# A nanobody against a bacterial Rieske domain protein, read residue by residue

The target is a Rieske domain-containing protein from bacteria; the sequence modelled may be only one domain of it. Rieske domains typically hold an iron-sulfur cluster through cysteine and histidine side chains.

Target sequence: MFRRLFDRNKTEGPAILGTEPQATVGLRVTYVQCANVRDLHPGEIKPVRVRGGHELALAVINGRVHAFEAYCPHQAWPLKWSEAENGADGTPNLICGLHGWRFCLDTGVTIDPPSMGDLAVYPTRVTDGVVYVGLPGVM

The binder is a nanobody, a single antibody domain that reaches its target mainly through three loops, CDR1, CDR2 and CDR3.

Starting binder sequence: QVQLQESGGGLVQAGGSLRLSCKASGIISSIFSMTWYRQAPGKERELVALINNRGKKKTVDSVKGRFTISRDNVQNTVYLEMNNLKPEDTAVYYCNAPLLNSLDDYWGQGTQVTVSS

Modelled complex:
């Protein structure tokens, strides 16, 4: 056995993991590369473009990468200017910076105001420092 | 309802400074954010800066480092400090108040900023 073990605890922070939102359970998805973990900074929401020019946003919250649509379903305002905080059940919520719409990042449901359009959320995987997002359907 | 009154516009030479004010009155507890937009003749209205009631501040790249947004919660007034003004900053500047969890926004009447070369 000659695999050199680098002490990842000395040179890297805690591992960054993917998410499996409840909204995506049972959906068939295709994972596509969308970012490198080194480009995701705490407290920042990073817009990314995937296949076909579809824009998404990524945020690292509680050590996990969350992926969602880049624009608020209300008036298409950029969610890169949103904020995250934990909801009462410990699940991260996203708060749009313009009108304060609140979304649950596990379900995509608009918590405030209820009855409004939901935010699409996506599963993610992290492998070898690369972030993949699961997109439903075929290309 | 919410009323917004802008002030502080005017004529200034390139390189100069102005401070715009937007005073909010009425039922202001429903305001979530305050934004500045500008519209030059023949152009679409564009975002300049935002401050929200969670303390988040944003300025667009074209004015970053030159414009600063701030808020006085006692006077219910938002400021846009504009430094190193350029002729391309010439526009009517509008204050906008997006309401918390609402489809409604309120707008001021605008204040003219003219930057001469």

Both chains are numbered sequentially, so binder positions do not follow an antibody numbering scheme. Structures and outcomes alike are computed, not measured; every effect on binding below is a prediction.

## The target surface

The site combines loops and strands. Its loop residues include His74, Gln75, Trp77, Pro78, Lys80, Trp81, Ser82, Gly97, Leu98, His99, Asp112 and Pro113. Its strand residues include Glu83, Glu85, Ile95, Cys96, Gly100, Trp101 and Arg102. The surface therefore offers broad tryptophan rings, a glycine-flanked leucine and several acidic groups.

The starting binder has no reliably modelled placement on this surface. Until a design has one, the old residues can be described by loop and chemistry, but not by contact.

## CDR2 and CDR3: Leu50 and Leu100

The first design is Leu50Asn. Leu50 is a nonpolar CDR2 residue whose contacts are unknown here, and the replacement swaps its greasy side chain for a polar amide. Binding to the target after Leu50Asn is predicted to be reduced, tentatively, so the starting binder stays the incumbent. The new residue has no dependable placement either, and the contacts cannot explain the drop.

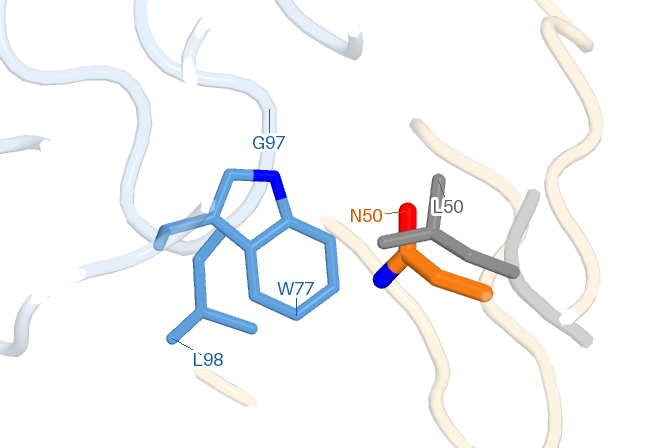
Leu50Asn in close-up, with the old side chain in gray, the new one in orange and target residues Trp77, Gly97 and Leu98 in blue. Each close-up shows one of several predicted models, with close polar atoms joined by dashes; the text counts only contacts that most of the models share.

Next comes Leu100Lys in CDR3, which exchanges a nonpolar side chain for a long, positively charged one. What Leu100 touches is again unresolved. The predicted effect is neutral for binding, and the incumbent is kept. With no trustworthy pose for Lys100, the model gives no contact-based reason.

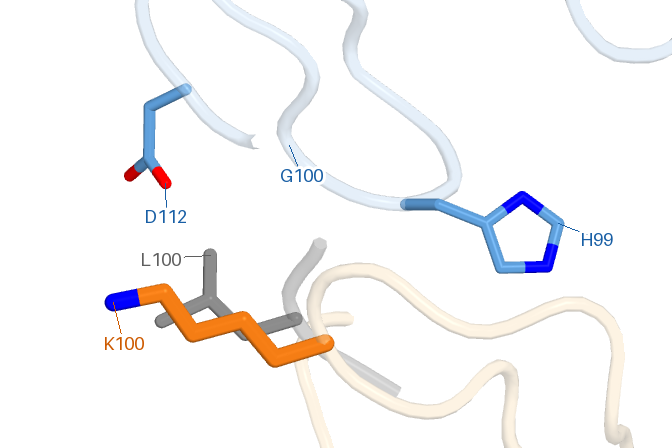
Leu100Lys in close-up, with target residues His99, Gly100 and Asp112.

## CDR1: Phe32, alone and with CDR3

Phe32Leu and its relatives test a large aromatic residue in CDR1. The first of these designs is Phe32His + Leu100Val, which makes position 32 more polar and trims the side chain at position 100. Neither old residue has a resolved contact. Set against the incumbent, the predicted advantage goes to the incumbent, which remains in place. The new pose is also uncertain, and the pair does not show which replacement matters.

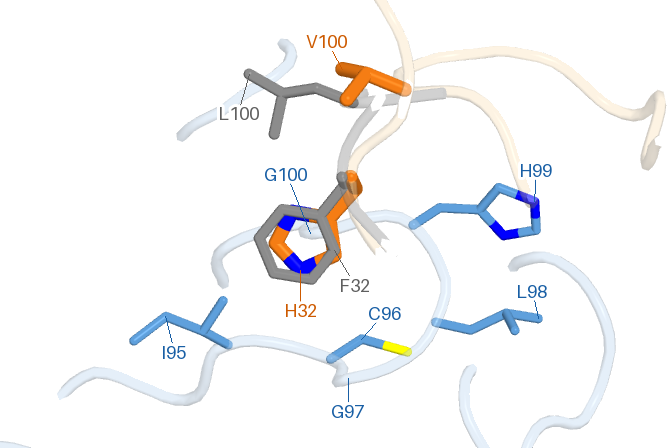
Phe32His + Leu100Val in close-up, with target residues Ile95, Cys96, Gly97, Leu98, His99 and Gly100.

Phe32Leu + Leu100Lys + Asn101Asp keeps position 32 nonpolar but removes its ring, and adds one positive and one negative charge in CDR3. The old contacts remain unknown. This variant probably binds less strongly, according to the prediction, and is not carried forward. The interface is still unresolved, so the loss cannot be assigned to any one of the three.

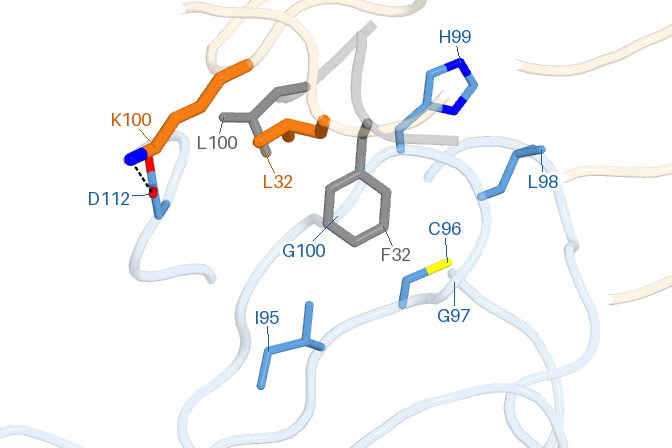
Phe32Leu and Leu100Lys in close-up, with target residues Ile95, Cys96, Gly97, Leu98, His99, Gly100 and Asp112.

Phe32Ser tests the position by itself, putting a small polar side chain where the aromatic one was. For this design, predicted binding is lower, and the incumbent stands. No contacts are resolved, but an inference fits all three variants at position 32: each gives up phenylalanine's large, nonpolar aromatic ring.

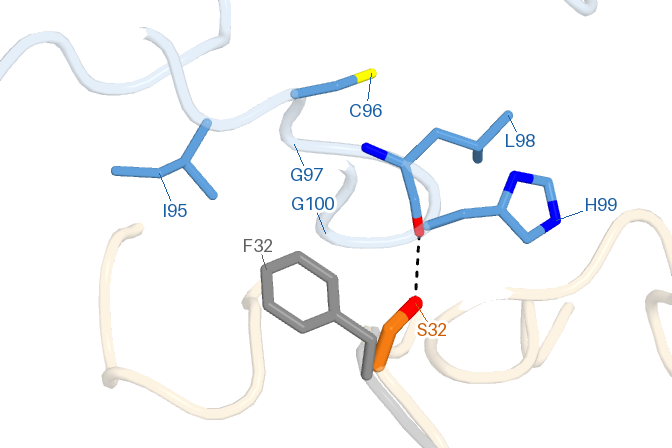
Phe32Ser in close-up, with target residues Ile95, Cys96, Gly97, Leu98, His99 and Gly100.

## Across the loops: Arg54, Ser33 and neighbors

Arg54Lys + Leu99Ile makes two conservative replacements. The first keeps a positive charge in CDR2, and the second keeps a nonpolar side chain in CDR3. Neither old residue has a known contact. The result is a predicted regression from the incumbent, which is retained. Without a dependable pose, the contacts do not say why, and the two effects cannot be separated.

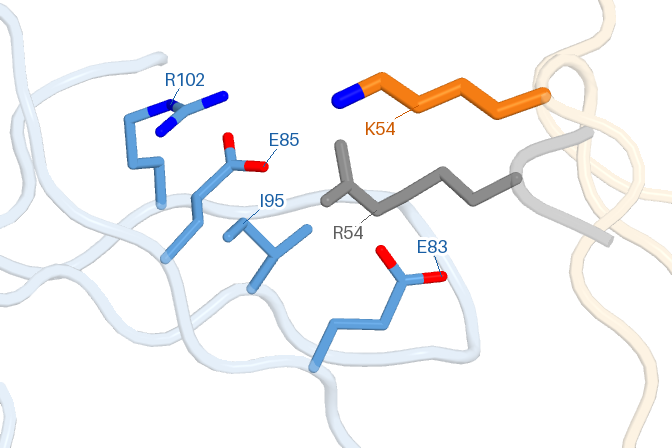
Arg54Lys in close-up, with target residues Glu83, Glu85, Ile95 and Arg102.

Ser33Glu + Leu50His + Ser102Thr touches all three loops. It places an acidic side chain in CDR1, a polar ring in CDR2 and a slightly larger hydroxyl residue in CDR3. The old contacts are unresolved. Predicted binding is reduced, tentatively, and the incumbent does not change. The new contacts are equally unclear, leaving the cause open.

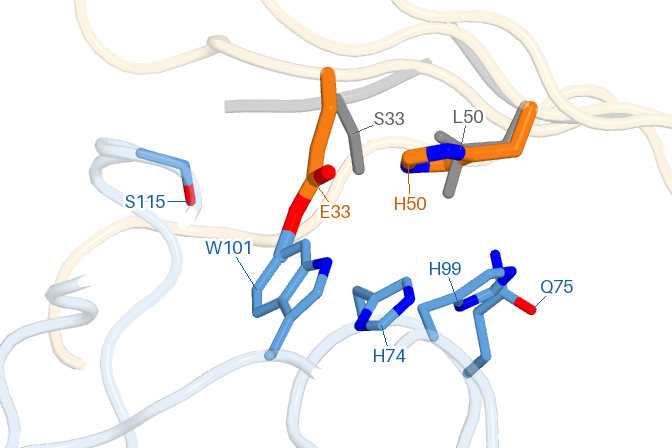
Ser33Glu and Leu50His in close-up, with the old binder laid onto the new pose and target residues His74, Gln75, His99, Trp101 and Ser115.

## The tryptophan patch and Asp112

Thr35Val + Lys58Ser + Leu100Lys combines a nonpolar replacement in CDR1, the removal of a positive charge in CDR2 and the addition of one in CDR3. The old contacts are still unknown. The predicted effect is strongly favorable for binding, and this design becomes the incumbent.

A confident interface now appears. Val35 lightly meets the target's Trp77 and Leu98, Ser58 rests against Trp81, and Lys100 forms a salt bridge with Asp112. That pairing of opposite charges plausibly helps, but Leu100Lys alone was neutral on the starting binder, so the gain belongs to the combination.

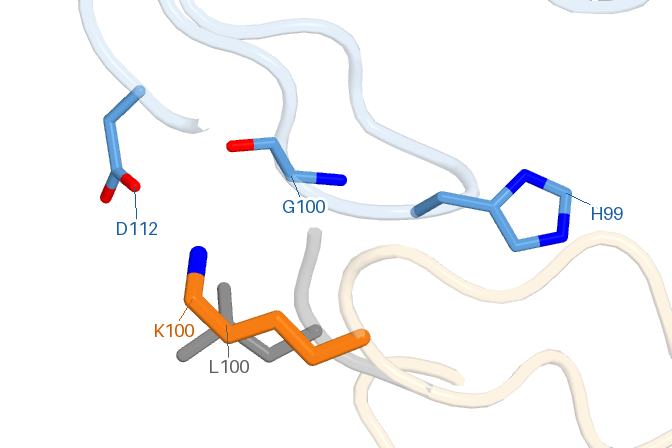
Leu100Lys in close-up, with target residues His99, Gly100 and Asp112.

Leu50Asn + Pro98Ala follows. In the incumbent, Leu50 lies against the target's Trp77 and Leu98, while Pro98 in CDR3 contacts Leu98 and His99. Compared with the incumbent, the predicted advantage goes to the variant, which is carried forward.

Asn50 keeps Trp77 but loses Leu98; Ala98 keeps both of its neighbors. Elsewhere, Val60 loses its contact with Trp81. The contacts do not explain the improvement. Leu50Asn alone was unfavorable on the starting binder, so its value may depend on context.

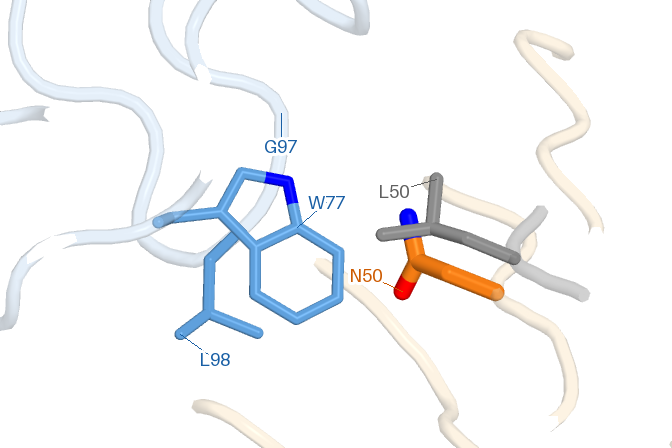
Leu50Asn in close-up, with target residues Trp77, Gly97 and Leu98.

Ser33Gln + Ser58Asp + Lys100Glu alters three residues already in contact. The Ser33 side chain hydrogen-bonds to the backbone of the target's Leu98 and also touches that residue. Ser58 sits against Trp81. Lys100 hydrogen-bonds to the backbone of Gly100 and bridges to Asp112. The variant probably binds far less strongly, by prediction, and the incumbent is kept.

The confident placement disappears for all three. Glu100 would bring a negative charge toward negative Asp112, a likely contributor, though the other two replacements may matter as well.

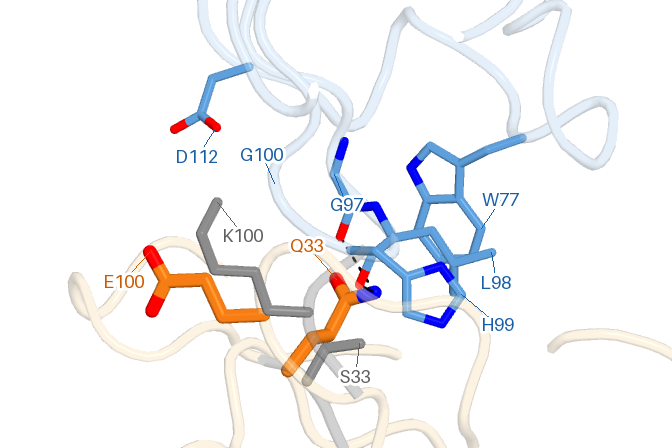
Ser33Gln and Lys100Glu in close-up, with target residues Trp77, Gly97, Leu98, His99, Gly100 and Asp112.

## The Gly97 strip and the His74 edge

Asn52Thr is a single replacement in CDR2. Asn52 makes only slight contact with the target's Glu83 and Gly97. For Asn52Thr, predicted binding is higher, and it becomes the incumbent.

Thr52 now nestles against Gly97. The Ser33 side chain gains a hydrogen bond to the Gly97 backbone, and Asn50 and Val60 both reach Trp81. In exchange, Arg54 loses Ile95 and Lys56 loses Trp81. A compact, partly nonpolar side chain probably suits the space beside glycine.

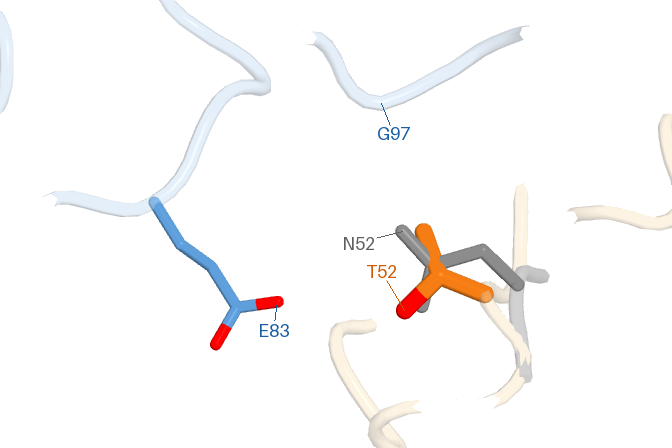
Asn52Thr in close-up, with target residues Glu83 and Gly97.

Asn96Leu + Leu103Thr changes both ends of CDR3. Asn96 has no lasting contact with the target. Leu103 lies against His74, and its backbone hydrogen-bonds to Gln75. The pair is a predicted improvement on the incumbent and replaces it.

Leu96 grazes the target's Leu98, and Thr103 stays against His74, but the Gln75 hydrogen bond is no longer seen. Leu47 gains Pro78 and Arg54 regains Ile95, while Lys100 loses its hydrogen bond to Gly100. The added nonpolar contacts may outweigh the losses, but the two replacements are not separated.

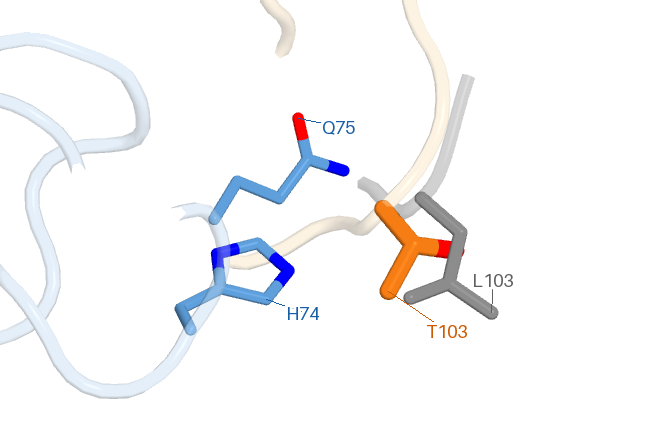
Leu103Thr in close-up, with target residues His74 and Gln75.

## CDR2 against Trp81 and Glu83

Asn50Tyr + Thr59Val adds an aromatic ring and a nonpolar side chain. Asn50 lies against the target's Trp77 and Trp81, and Thr59 makes slight contact with Trp81. Predicted binding is unchanged, tentatively, and the incumbent is retained.

Tyr50 keeps both tryptophans and adds Gly97, while Val59 behaves like Thr59. The Lys56 side chain gains a hydrogen bond to the backbone of Gly43, and that of Lys100 gains one to Gly100. These extra contacts bring no predicted gain, and the model does not show why.

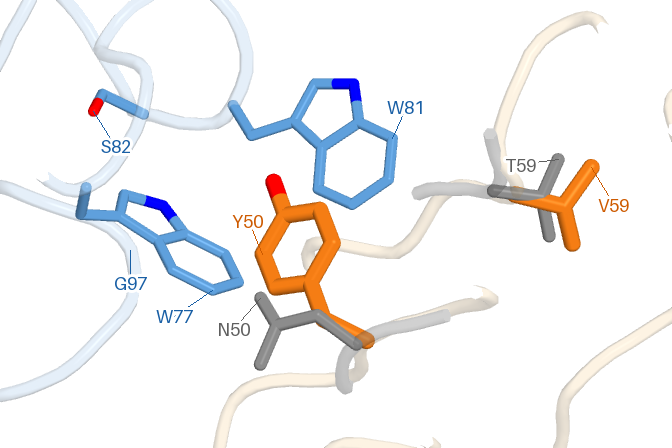
Asn50Tyr + Thr59Val in close-up, with target residues Trp77, Trp81, Ser82 and Gly97.

Lys56Asp + Ser102Thr reverses a charge in CDR2 and enlarges a CDR3 residue. Lys56 rests against the target's Glu83; Ser102 lightly meets His74, His99 and Trp101. The predicted effect is strongly unfavorable for binding, and the incumbent remains.

Asp56 still touches Glu83, but now as a like charge. The backbone of Thr102 hydrogen-bonds to His99, and Arg54 loses Ile95. Repulsion between the acidic groups is a plausible cause, although the paired replacement leaves some doubt.

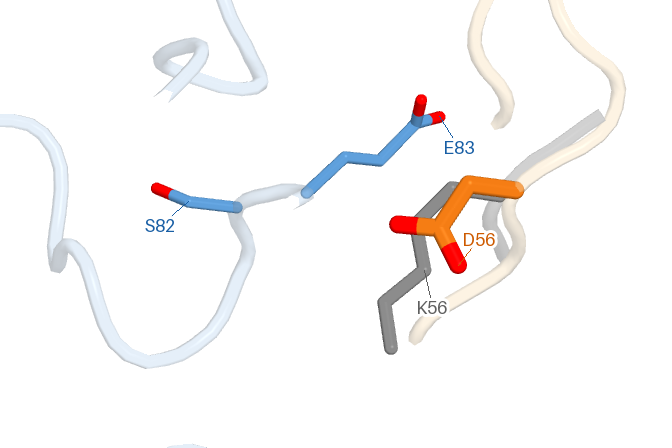
Lys56Asp in close-up, with target residues Ser82 and Glu83.

## Ser33 beneath CDR1

Ser33Trp puts a very large aromatic side chain in place of a small hydroxyl one. The Ser33 side chain hydrogen-bonds to the backbone of the target's Gly97 and Leu98. Against the incumbent, the predicted advantage lies heavily with the incumbent, which is kept. Trp33 has no confident placement. Its bulk probably does not suit a position where serine fits closely.

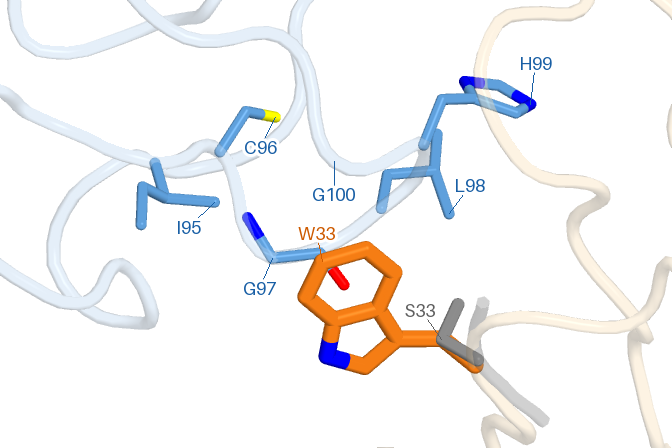
Ser33Trp in close-up, with target residues Ile95, Cys96, Gly97, Leu98, His99 and Gly100.

The overall best is therefore the Asn96Leu + Leu103Thr design, which also carries Thr35Val, Lys58Ser, Leu100Lys, Leu50Asn, Pro98Ala and Asn52Thr. It is predicted to bind far better than the starting binder.

Final binder sequence: QVQLQESGGGLVQAGGSLRLSCKASGIISSIFSMVWYRQAPGKERELVANITNRGKKSTVDSVKGRFTISRDNVQNTVYLEMNNLKPEDTAVYYCLAALKNSTDDYWGQGTQVTVSS

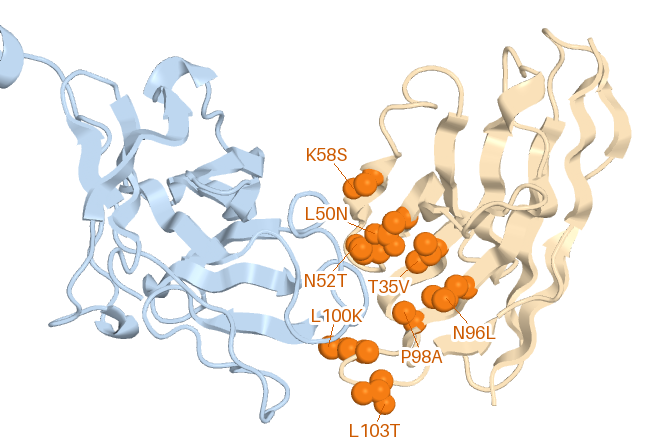
The whole final complex, with the target in pale blue, the binder in pale orange and the side chains that differ from the start as orange spheres.

## What this site wants from a binder

The predictions favor a large aromatic residue at binder position 32, where Phe32 covers the target's Gly97 through Gly100. Histidine, leucine and serine all fare worse there, and serine does so alone. Position 33 favors a small hydroxyl side chain that can reach the Gly97 and Leu98 backbone. Tryptophan alone is heavily disfavored, and glutamate and glutamine appear only in losing combinations.

Around Trp77 and Trp81, Val35, Leu47, Asn50 and Ser58 form a compact patch. Position 50 depends on context: asparagine loses alone at the start, belongs to a later winning pair, and ties with tyrosine when Thr59Val is also present. Thr52 beside Gly97 has clearer support, because it improves the prediction by itself.

Charge should complement the acidic groups. Arg54 forms salt bridges with Glu83 and Glu85, despite lying near the target's Arg102, and Lys56 rests against Glu83. An acidic residue at position 56 is best avoided, with the caution that it was tested in a pair. Lysine at position 100 can pair with Asp112, but it is neutral alone and that bridge is not among the final design's main contacts. Glutamate there belongs to a badly losing trio.

In CDR3, Ala98 and Thr103 suit the final interface against Leu98, His99 and His74, though each arrived with another replacement. Asn101 is worth keeping for its hydrogen bonds to His99 and Asp112; its one replacement, aspartate, came in a losing trio.